Scientist: How does a nanobody grip a surface that mixes greasy tryptophans with acidic side chains that prefer water? That is the problem posed by this Pseudomonas DUF7079 domain-containing protein.

The target is: MTNYPPLSPEDKTKIRCALADAFVDTAVDYAYIARQIQGYDIALVEDIFFSEVTAVCHWNAQTPIPPIWTGFDDEWLEAEIEETLRARRESWLKRNIDKLLVVWWRFRFKSFWLEIKNTALD

The starting nanobody is: QVQLQESGGGLVQPGGSLRLSCAASGFTSSSYIDSWVRQAPGEGREWVSSISSSTGRTYYADSVKGRFTIARDNVKNTLYLLMDSLKSDDTAVYYCARADIYFGLLSWGQGTQVTVSS

Co-folded model of the target and the binder:
Amino acid sequence: MTNYPPLSPEDKTKIRCALADAFVDTAVDYAYIARQIQGYDIALVEDIFFSEVTAVCHWNAQTPIPPIWTGFDDEWLEAEIEETLRARRESWLKRNIDKLLVVWWRFRFKSFWLEIKNTALD
Amino acid sequence: QVQLQESGGGLVQPGGSLRLSCAASGFTSSSYIDSWVRQAPGEGREWVSSISSSTGRTYYADSVKGRFTIARDNVKNTLYLLMDSLKSDDTAVYYCARADIYFGLLSWGQGTQVTVSS
């Protein structure tokens, strides 16, 4: 395989919304998440998980006050991710700090990702 | 750390209106979500409404859409919940909360009682 086409906006939204379910306060349906990300490059999905979804959703997993949100609103998620990406494009400082945070989030939330990945692979 | 203080609760008849306020003080990042959450006696907490600092977008639980309005005054650093067409089911302690998205910190106020009774 030499190339992957760019994800359509619809595909990005589907993947983002599915991955956000890993951060809900209730029991996580990993089988559902795995079904939604099937057919996409797993390395790309991993990148979306840590660089985009974790950036806007990790707060819900780090606070002990559940269930403000038992499911993330799709419009909120998309808007917050797009605002985050815009801020990274417009600020060298934000972009570089976020690169360091993504390294930290890859360590901190590795188990979240491994549950998704392992369910999707088998 | 941010500190949150609610006010404006009280006793109101069905169909009435109230405005809740939540004054914020202290330090937080520029990226946060302000929320109203309520808890009726003997029940779990129910999310009511949120507003994003980043986008200004507002979000509502289905049970309050069309009746409640969340708003934020950035100059006063104060969150509001305008409650219209109140029903007895709206009786609860109302809490404001701020989730600092960047640092992953959640702060709560002490709550204010709203009682809707004829």

Colleague: It has to cover nonpolar surface without stranding charges. All structures and binding effects here are computed, not measured. Numbering runs sequentially along each chain, without an antibody scheme.

Scientist: What does Ser52→His/Phe103→Asn do, across CDR2 and CDR3?

Colleague: The modelled interaction gets weaker. Neither this variant nor the start docks convincingly, so contacts cannot say why.

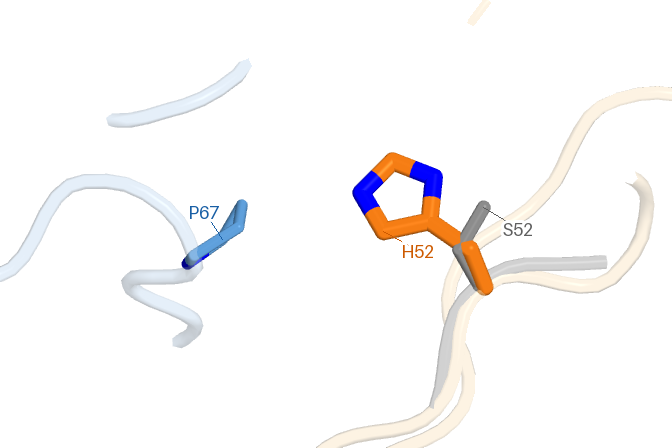
Ser52→His near target Pro67, with the old binder overlaid on the new pose (old side chain gray, new orange, target blue). The close-ups each come from a single predicted structure, whose polar contacts are dashed; only those that persist from model to model count as bonds in the text.

Scientist: And Tyr102→Leu, in CDR3?

Colleague: It is expected to be a weaker binder than the start. A ring and hydroxyl disappear, but the binding geometry remains uncertain.

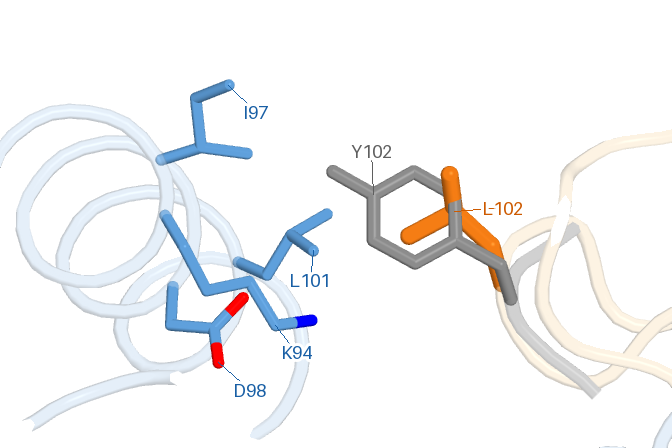
Tyr102→Leu beside target Lys94, Asp98 and Leu101.

Scientist: What about a positive charge, Ser52→Lys?

Colleague: The modelled interaction weakens. Despite the target's acidic residues, the added charge brings no reliable placement.

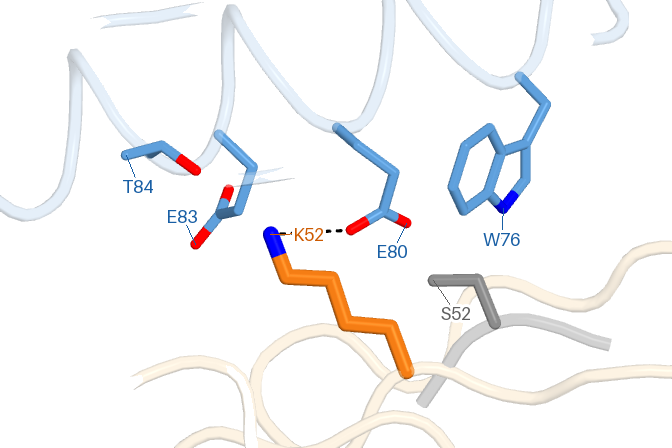
Ser52→Lys near target Trp76, Glu80 and Glu83.

Scientist: Does Ile101→Leu in CDR3 matter?

Colleague: A weaker binder is expected. Only the side chain's branch point moves, and the docking is too uncertain to interpret.

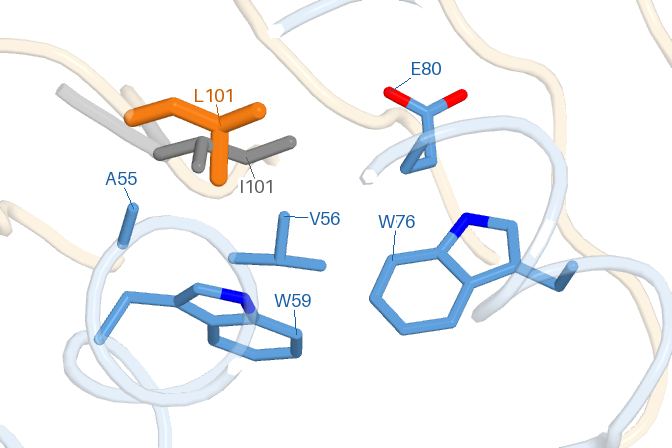
Ile101→Leu beside target Val56, Trp59 and Trp76.

Scientist: And Gly104→Ile, further along that loop?

Colleague: The modelled interaction gets weaker, again without a dependable pose. Isoleucine may restrict the loop's shape. The start remains the working design.

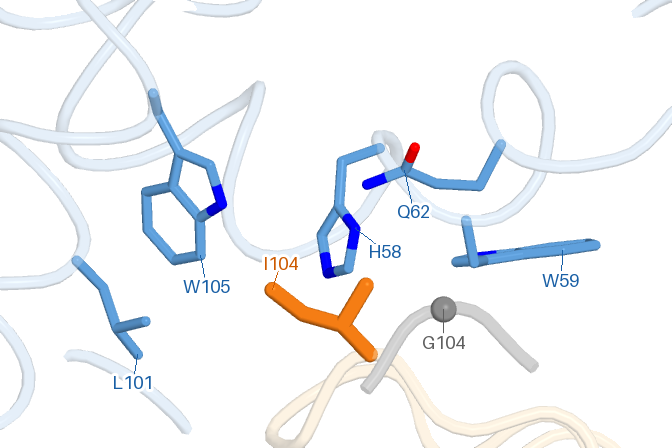
Gly104→Ile near target His58, Trp59 and Gln62.

Scientist: How does Tyr102→His/Leu106→Tyr fare, both in CDR3?

Colleague: It is expected to be a far stronger binder and becomes the working design. A credible pose emerges: His102 hydrogen-bonds to the backbone of target Ala55, while its own backbone bonds to target His58. Tyr106 rests against target Thr63. This variant alone cannot divide the credit.

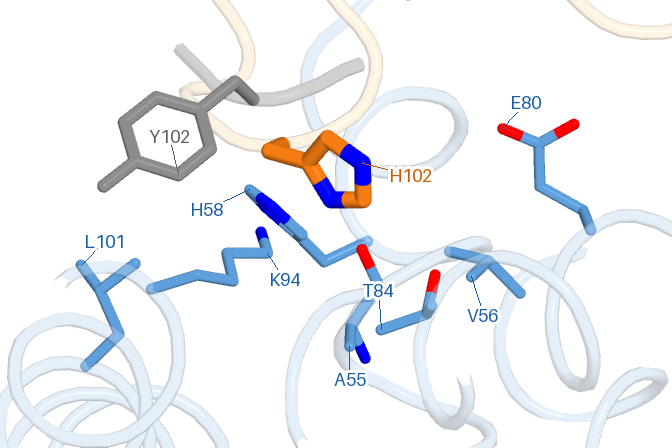
Tyr102→His among target Ala55, His58 and Lys94.

Scientist: From there, what about Ala99→Val/His102→Tyr?

Colleague: The modelled interaction gets weaker, so the pair is dropped. Valine, like alanine, touches target Trp59. Tyrosine keeps the His58 bond and reaches target Lys94 and Trp105, but loses the Ala55 bond. Other contacts shift, with some gains, while binder Ile33 leaves target Trp69 and binder Ser52 and Arg57 leave target Trp76.

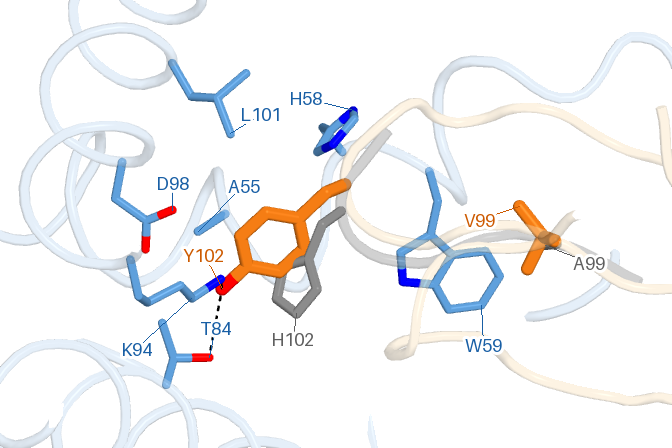
Ala99→Val/His102→Tyr with target Ala55, His58, Trp59 and Lys94.

Scientist: And Ala99→Val alone?

Colleague: That is expected to be a stronger binder, and it carries forward. The larger CDR3 side chain probably covers target Trp59 better, and binder Arg57 and Ile101 gain packing against target Asp73 and Trp76, respectively. This points to Tyr102 as the previous pair's liability.

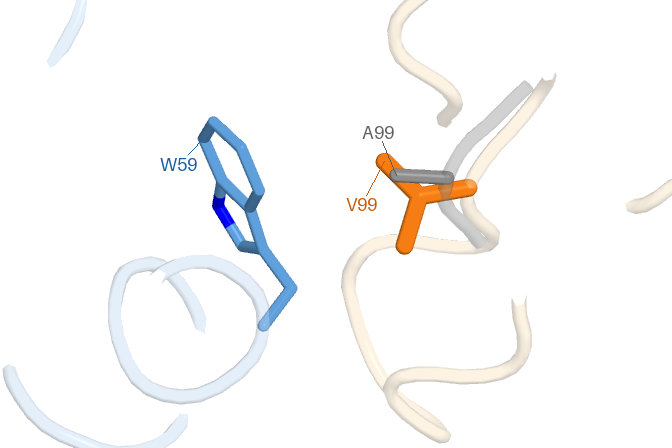
Ala99→Val beside target Trp59.

Scientist: What happens with Gly104→Asp/Tyr106→Thr?

Colleague: The modelled interaction becomes much weaker, and the pose uncertain. In the working design, Gly104 grazes target His58, Trp59 and Gln62, while Tyr106 hydrogen-bonds to the Trp59 backbone and lies against Thr63. Threonine may be too short, or aspartate hard to accommodate.

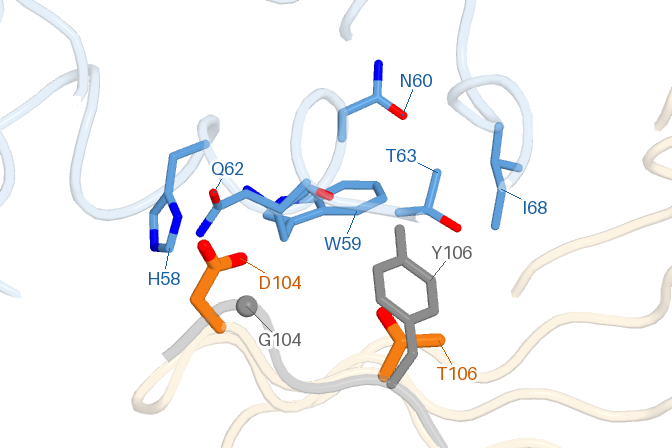
Gly104→Asp/Tyr106→Thr overlaid on the earlier design's pose, near target Trp59, Gln62 and Thr63.

Scientist: How about Ser31→Arg/Phe103→Leu, in CDR1 and CDR3?

Colleague: The modelled interaction gets stronger, and both mutations join the working design. Where serine hydrogen-bonds to target Glu80, arginine forms a salt bridge with it, bonds to its backbone and to target Thr84, and leans on target Glu83. That reach may outweigh the nearby like charge of target Lys94. Leu103 gives up phenylalanine's contact with target Leu101 and only brushes His58, while binder His102 gains a hydrogen bond to Lys94. Neither mutation's share is isolated.

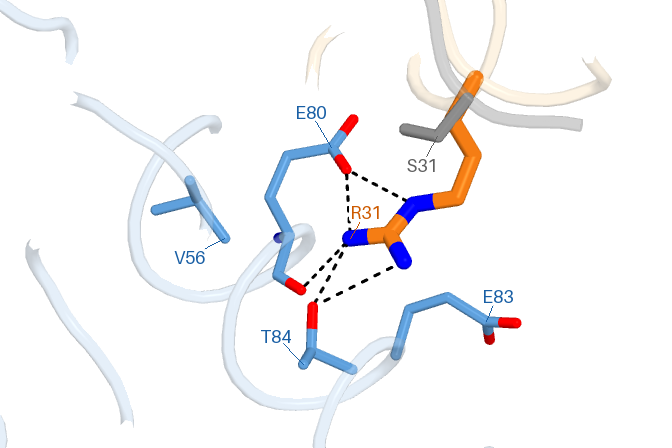
Ser31→Arg beside target Glu80, Glu83 and Thr84.

Scientist: And Ser52→Ile/Asp100→Leu?

Colleague: A far weaker binder is expected. Isoleucine trades serine's hydrogen bond to target Trp76 for packing against Trp69 and Trp76. In CDR3, Asp100 skims target Trp59, whereas leucine finds no lasting partner. Binder Arg31 also loses its bonds to Thr84 and the Glu80 backbone, and Ile33 its contact with Trp76, suggesting a disturbance that spreads to CDR1.

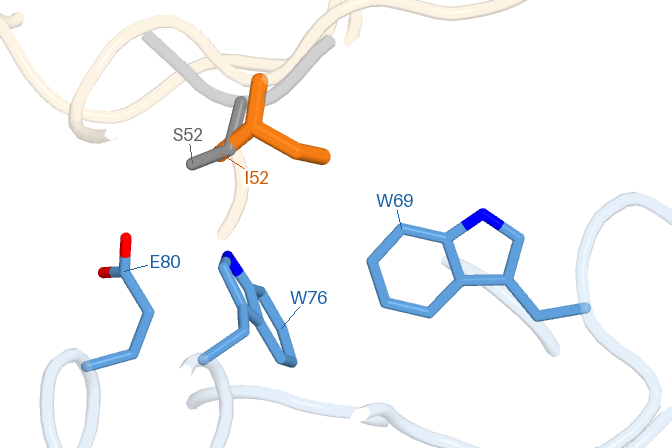
Ser52→Ile with target Trp69, Trp76 and Glu80.

Scientist: What do the aromatic rings of Ile33→Tyr/Ile101→Phe do?

Colleague: They make the modelled interaction much weaker, leaving no trustworthy pose. Ile33 in CDR1 nestles against target Trp59, Trp69 and Trp76. Ile101 meets target Val56 and Trp59, its backbone bonding to His58. Rings may be too bulky for one or both spaces.

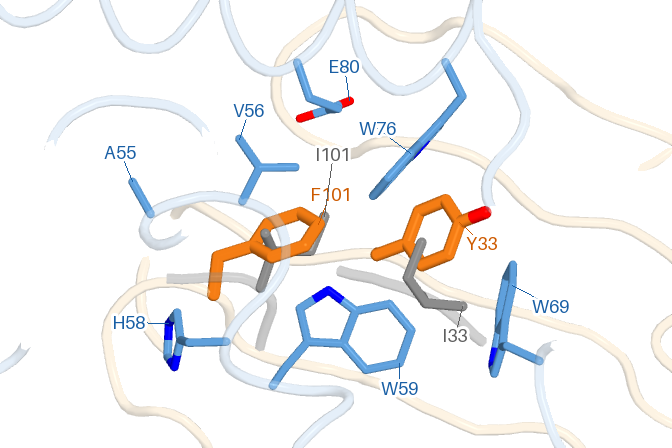
Ile33→Tyr/Ile101→Phe among target Val56, Trp59, Trp69 and Trp76.

Scientist: What about Ser50→Ile/Gly104→Ser?

Colleague: It is expected to be a much weaker binder, and cannot be placed reliably. Ser50 in CDR2 sits against target Trp69 and makes a hydrogen bond that isoleucine's side chain cannot supply. Serine at 104 might also crowd the target where glycine just touches it.

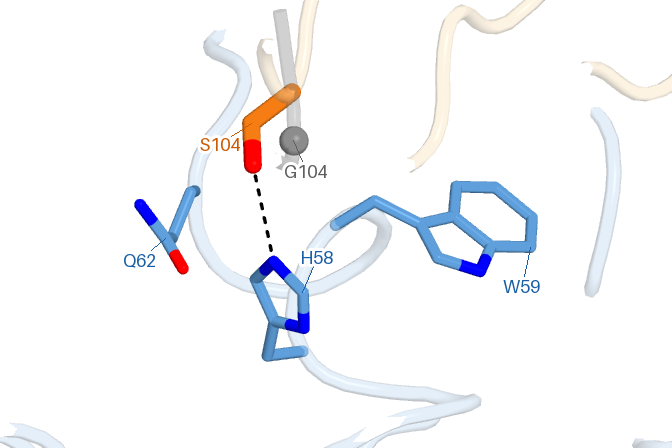
Gly104→Ser near target His58, Trp59 and Gln62.

Scientist: And Arg31→His/Ile101→Thr?

Colleague: The modelled interaction gets far weaker. Histidine reduces arginine's network to hydrogen bonding with target Glu80. Threonine still touches target Trp59 but loses Val56 and the backbone bond to His58. Either set of losses could matter.

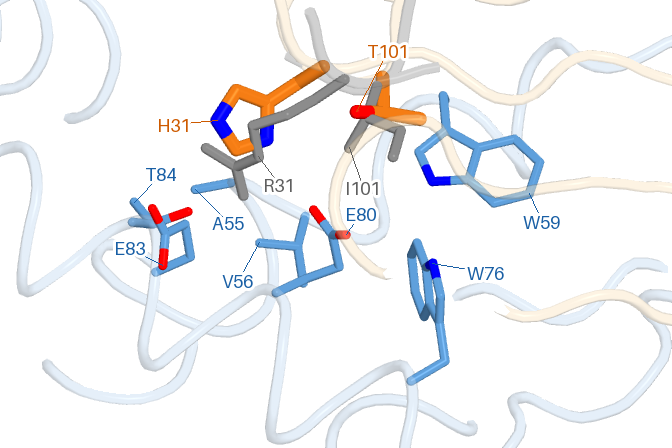
Arg31→His/Ile101→Thr with target Val56, Trp59, Glu80 and Thr84.

Scientist: How does Ile101→Leu behave in this working design?

Colleague: Here a far weaker binder is expected, with no settled pose. Leucine is similarly greasy and equally large, yet loses in both backgrounds, so isoleucine's shape probably matters against target Val56 and Trp59.

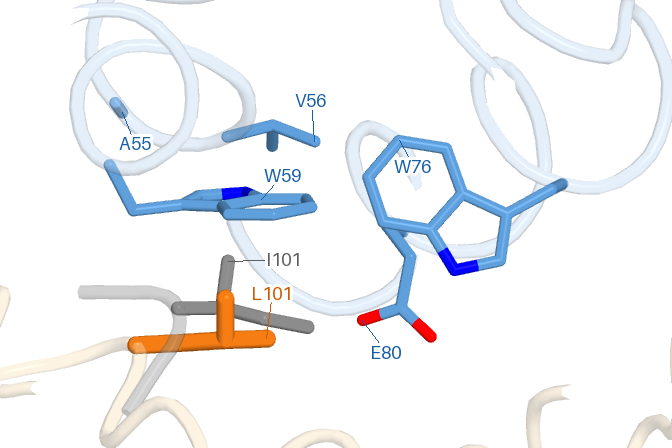
Ile101→Leu beside target Ala55, Val56 and Trp59.

Scientist: What about Ser52→Ile/Arg57→Ile, both in CDR2?

Colleague: The modelled interaction weakens sharply. Arg57 lies along target Trp76 and forms salt bridges with Asp73 and Glu75, whereas isoleucine makes no consistent contact. Ile52 touches Trp76 without serine's hydrogen bond. Binder Trp47 leaves target Trp69, and Arg31 loses the same bonds as in the other Ile52 variant, hinting at a shared cause.

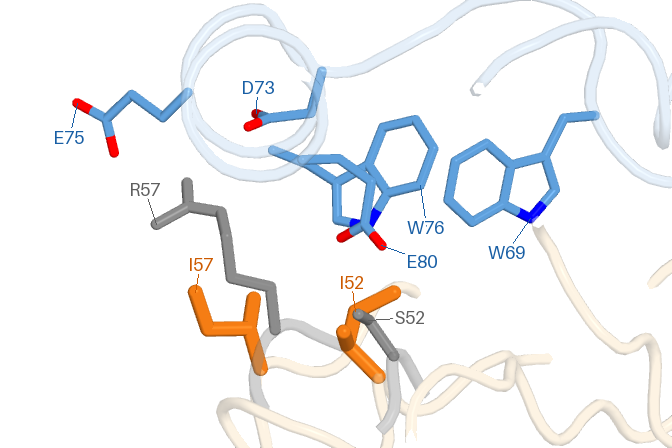
Ser52→Ile/Arg57→Ile near target Asp73, Glu75 and Trp76.

Scientist: And Gly104→Leu/Tyr106→Val?

Colleague: That is expected to be a much weaker binder, and its docking becomes unclear. Valine lacks the ring and hydroxyl that tyrosine presents to target Trp59 and Thr63, while leucine adds bulk where glycine passes close to the target. Either could be responsible.

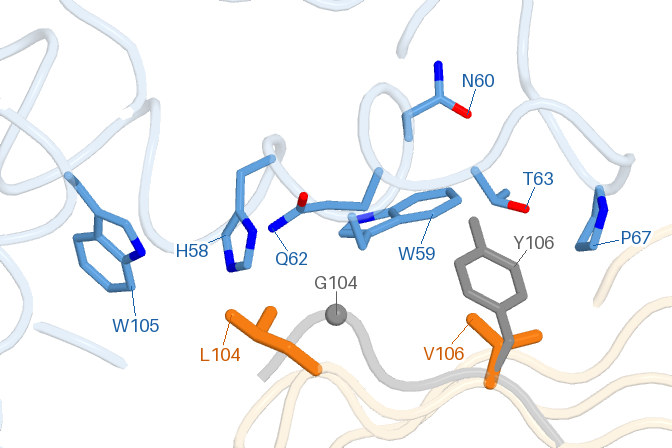
Gly104→Leu/Tyr106→Val overlaid on the earlier design's pose, near target His58, Trp59 and Thr63.

Scientist: What does Leu103→Val do?

Colleague: The modelled interaction gets weaker, so leucine stays. Both residues brush target His58, and valine also grazes Gln62. Binder Thr55 loses its packing against target Trp76, but the local contacts offer little explanation.

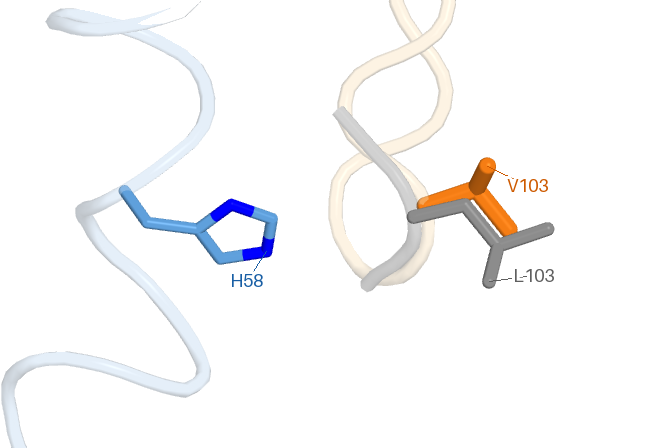
Leu103→Val beside target His58.

Scientist: Which design comes out best overall?

Colleague: The one carrying Ser31→Arg/Ala99→Val/Tyr102→His/Phe103→Leu/Leu106→Tyr. It has a confidently predicted interface and is expected to be a far stronger binder than the start.

Its sequence is: QVQLQESGGGLVQPGGSLRLSCAASGFTSSRYIDSWVRQAPGEGREWVSSISSSTGRTYYADSVKGRFTIARDNVKNTLYLLMDSLKSDDTAVYYCARVDIHLGLYSWGQGTQVTVSS

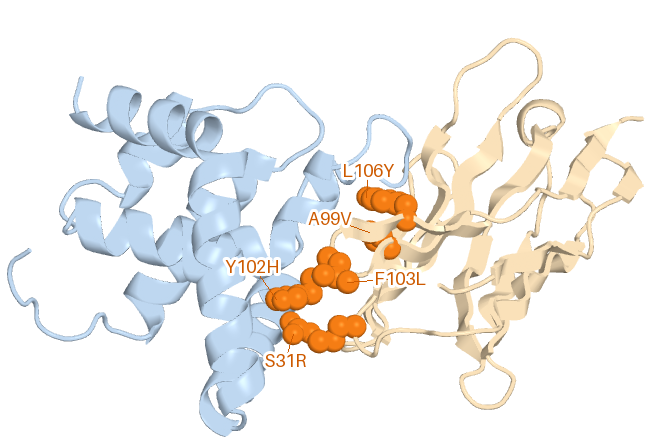
The whole final complex, with the target pale blue, the binder pale orange and side chains that differ from the start as orange spheres.

Scientist: So what does this target want from a binder?

Colleague: The predictions favor a closely fitted nonpolar core with polar partners around it. Compact, beta-branched Ile33, Val99 and Ile101 on the binder cover target Val56, Trp59, Trp69 and Trp76, while small Ser50 and Ser52 hydrogen-bond to the last two. Long, positive Arg31 and Arg57 pair with target Glu80, Asp73 and Glu75.

In CDR3, histidine is favored over tyrosine at 102, where it bonds to target His58, Lys94 and Asp98 and rests against Leu101 and Trp105. Binder Tyr106 supplies a ring and hydroxyl beside target Trp59. Framework Arg45 and Trp108 add packing against target Ile65, and Trp47 against Trp69.

The predictions argue against reshaping binder Ile101 or shortening Leu103 to valine. They also disfavor enlarging the two serines, giving Gly104 a side chain, or removing either CDR arginine at 31 and 57 or Tyr106, though much of that evidence comes from paired mutations.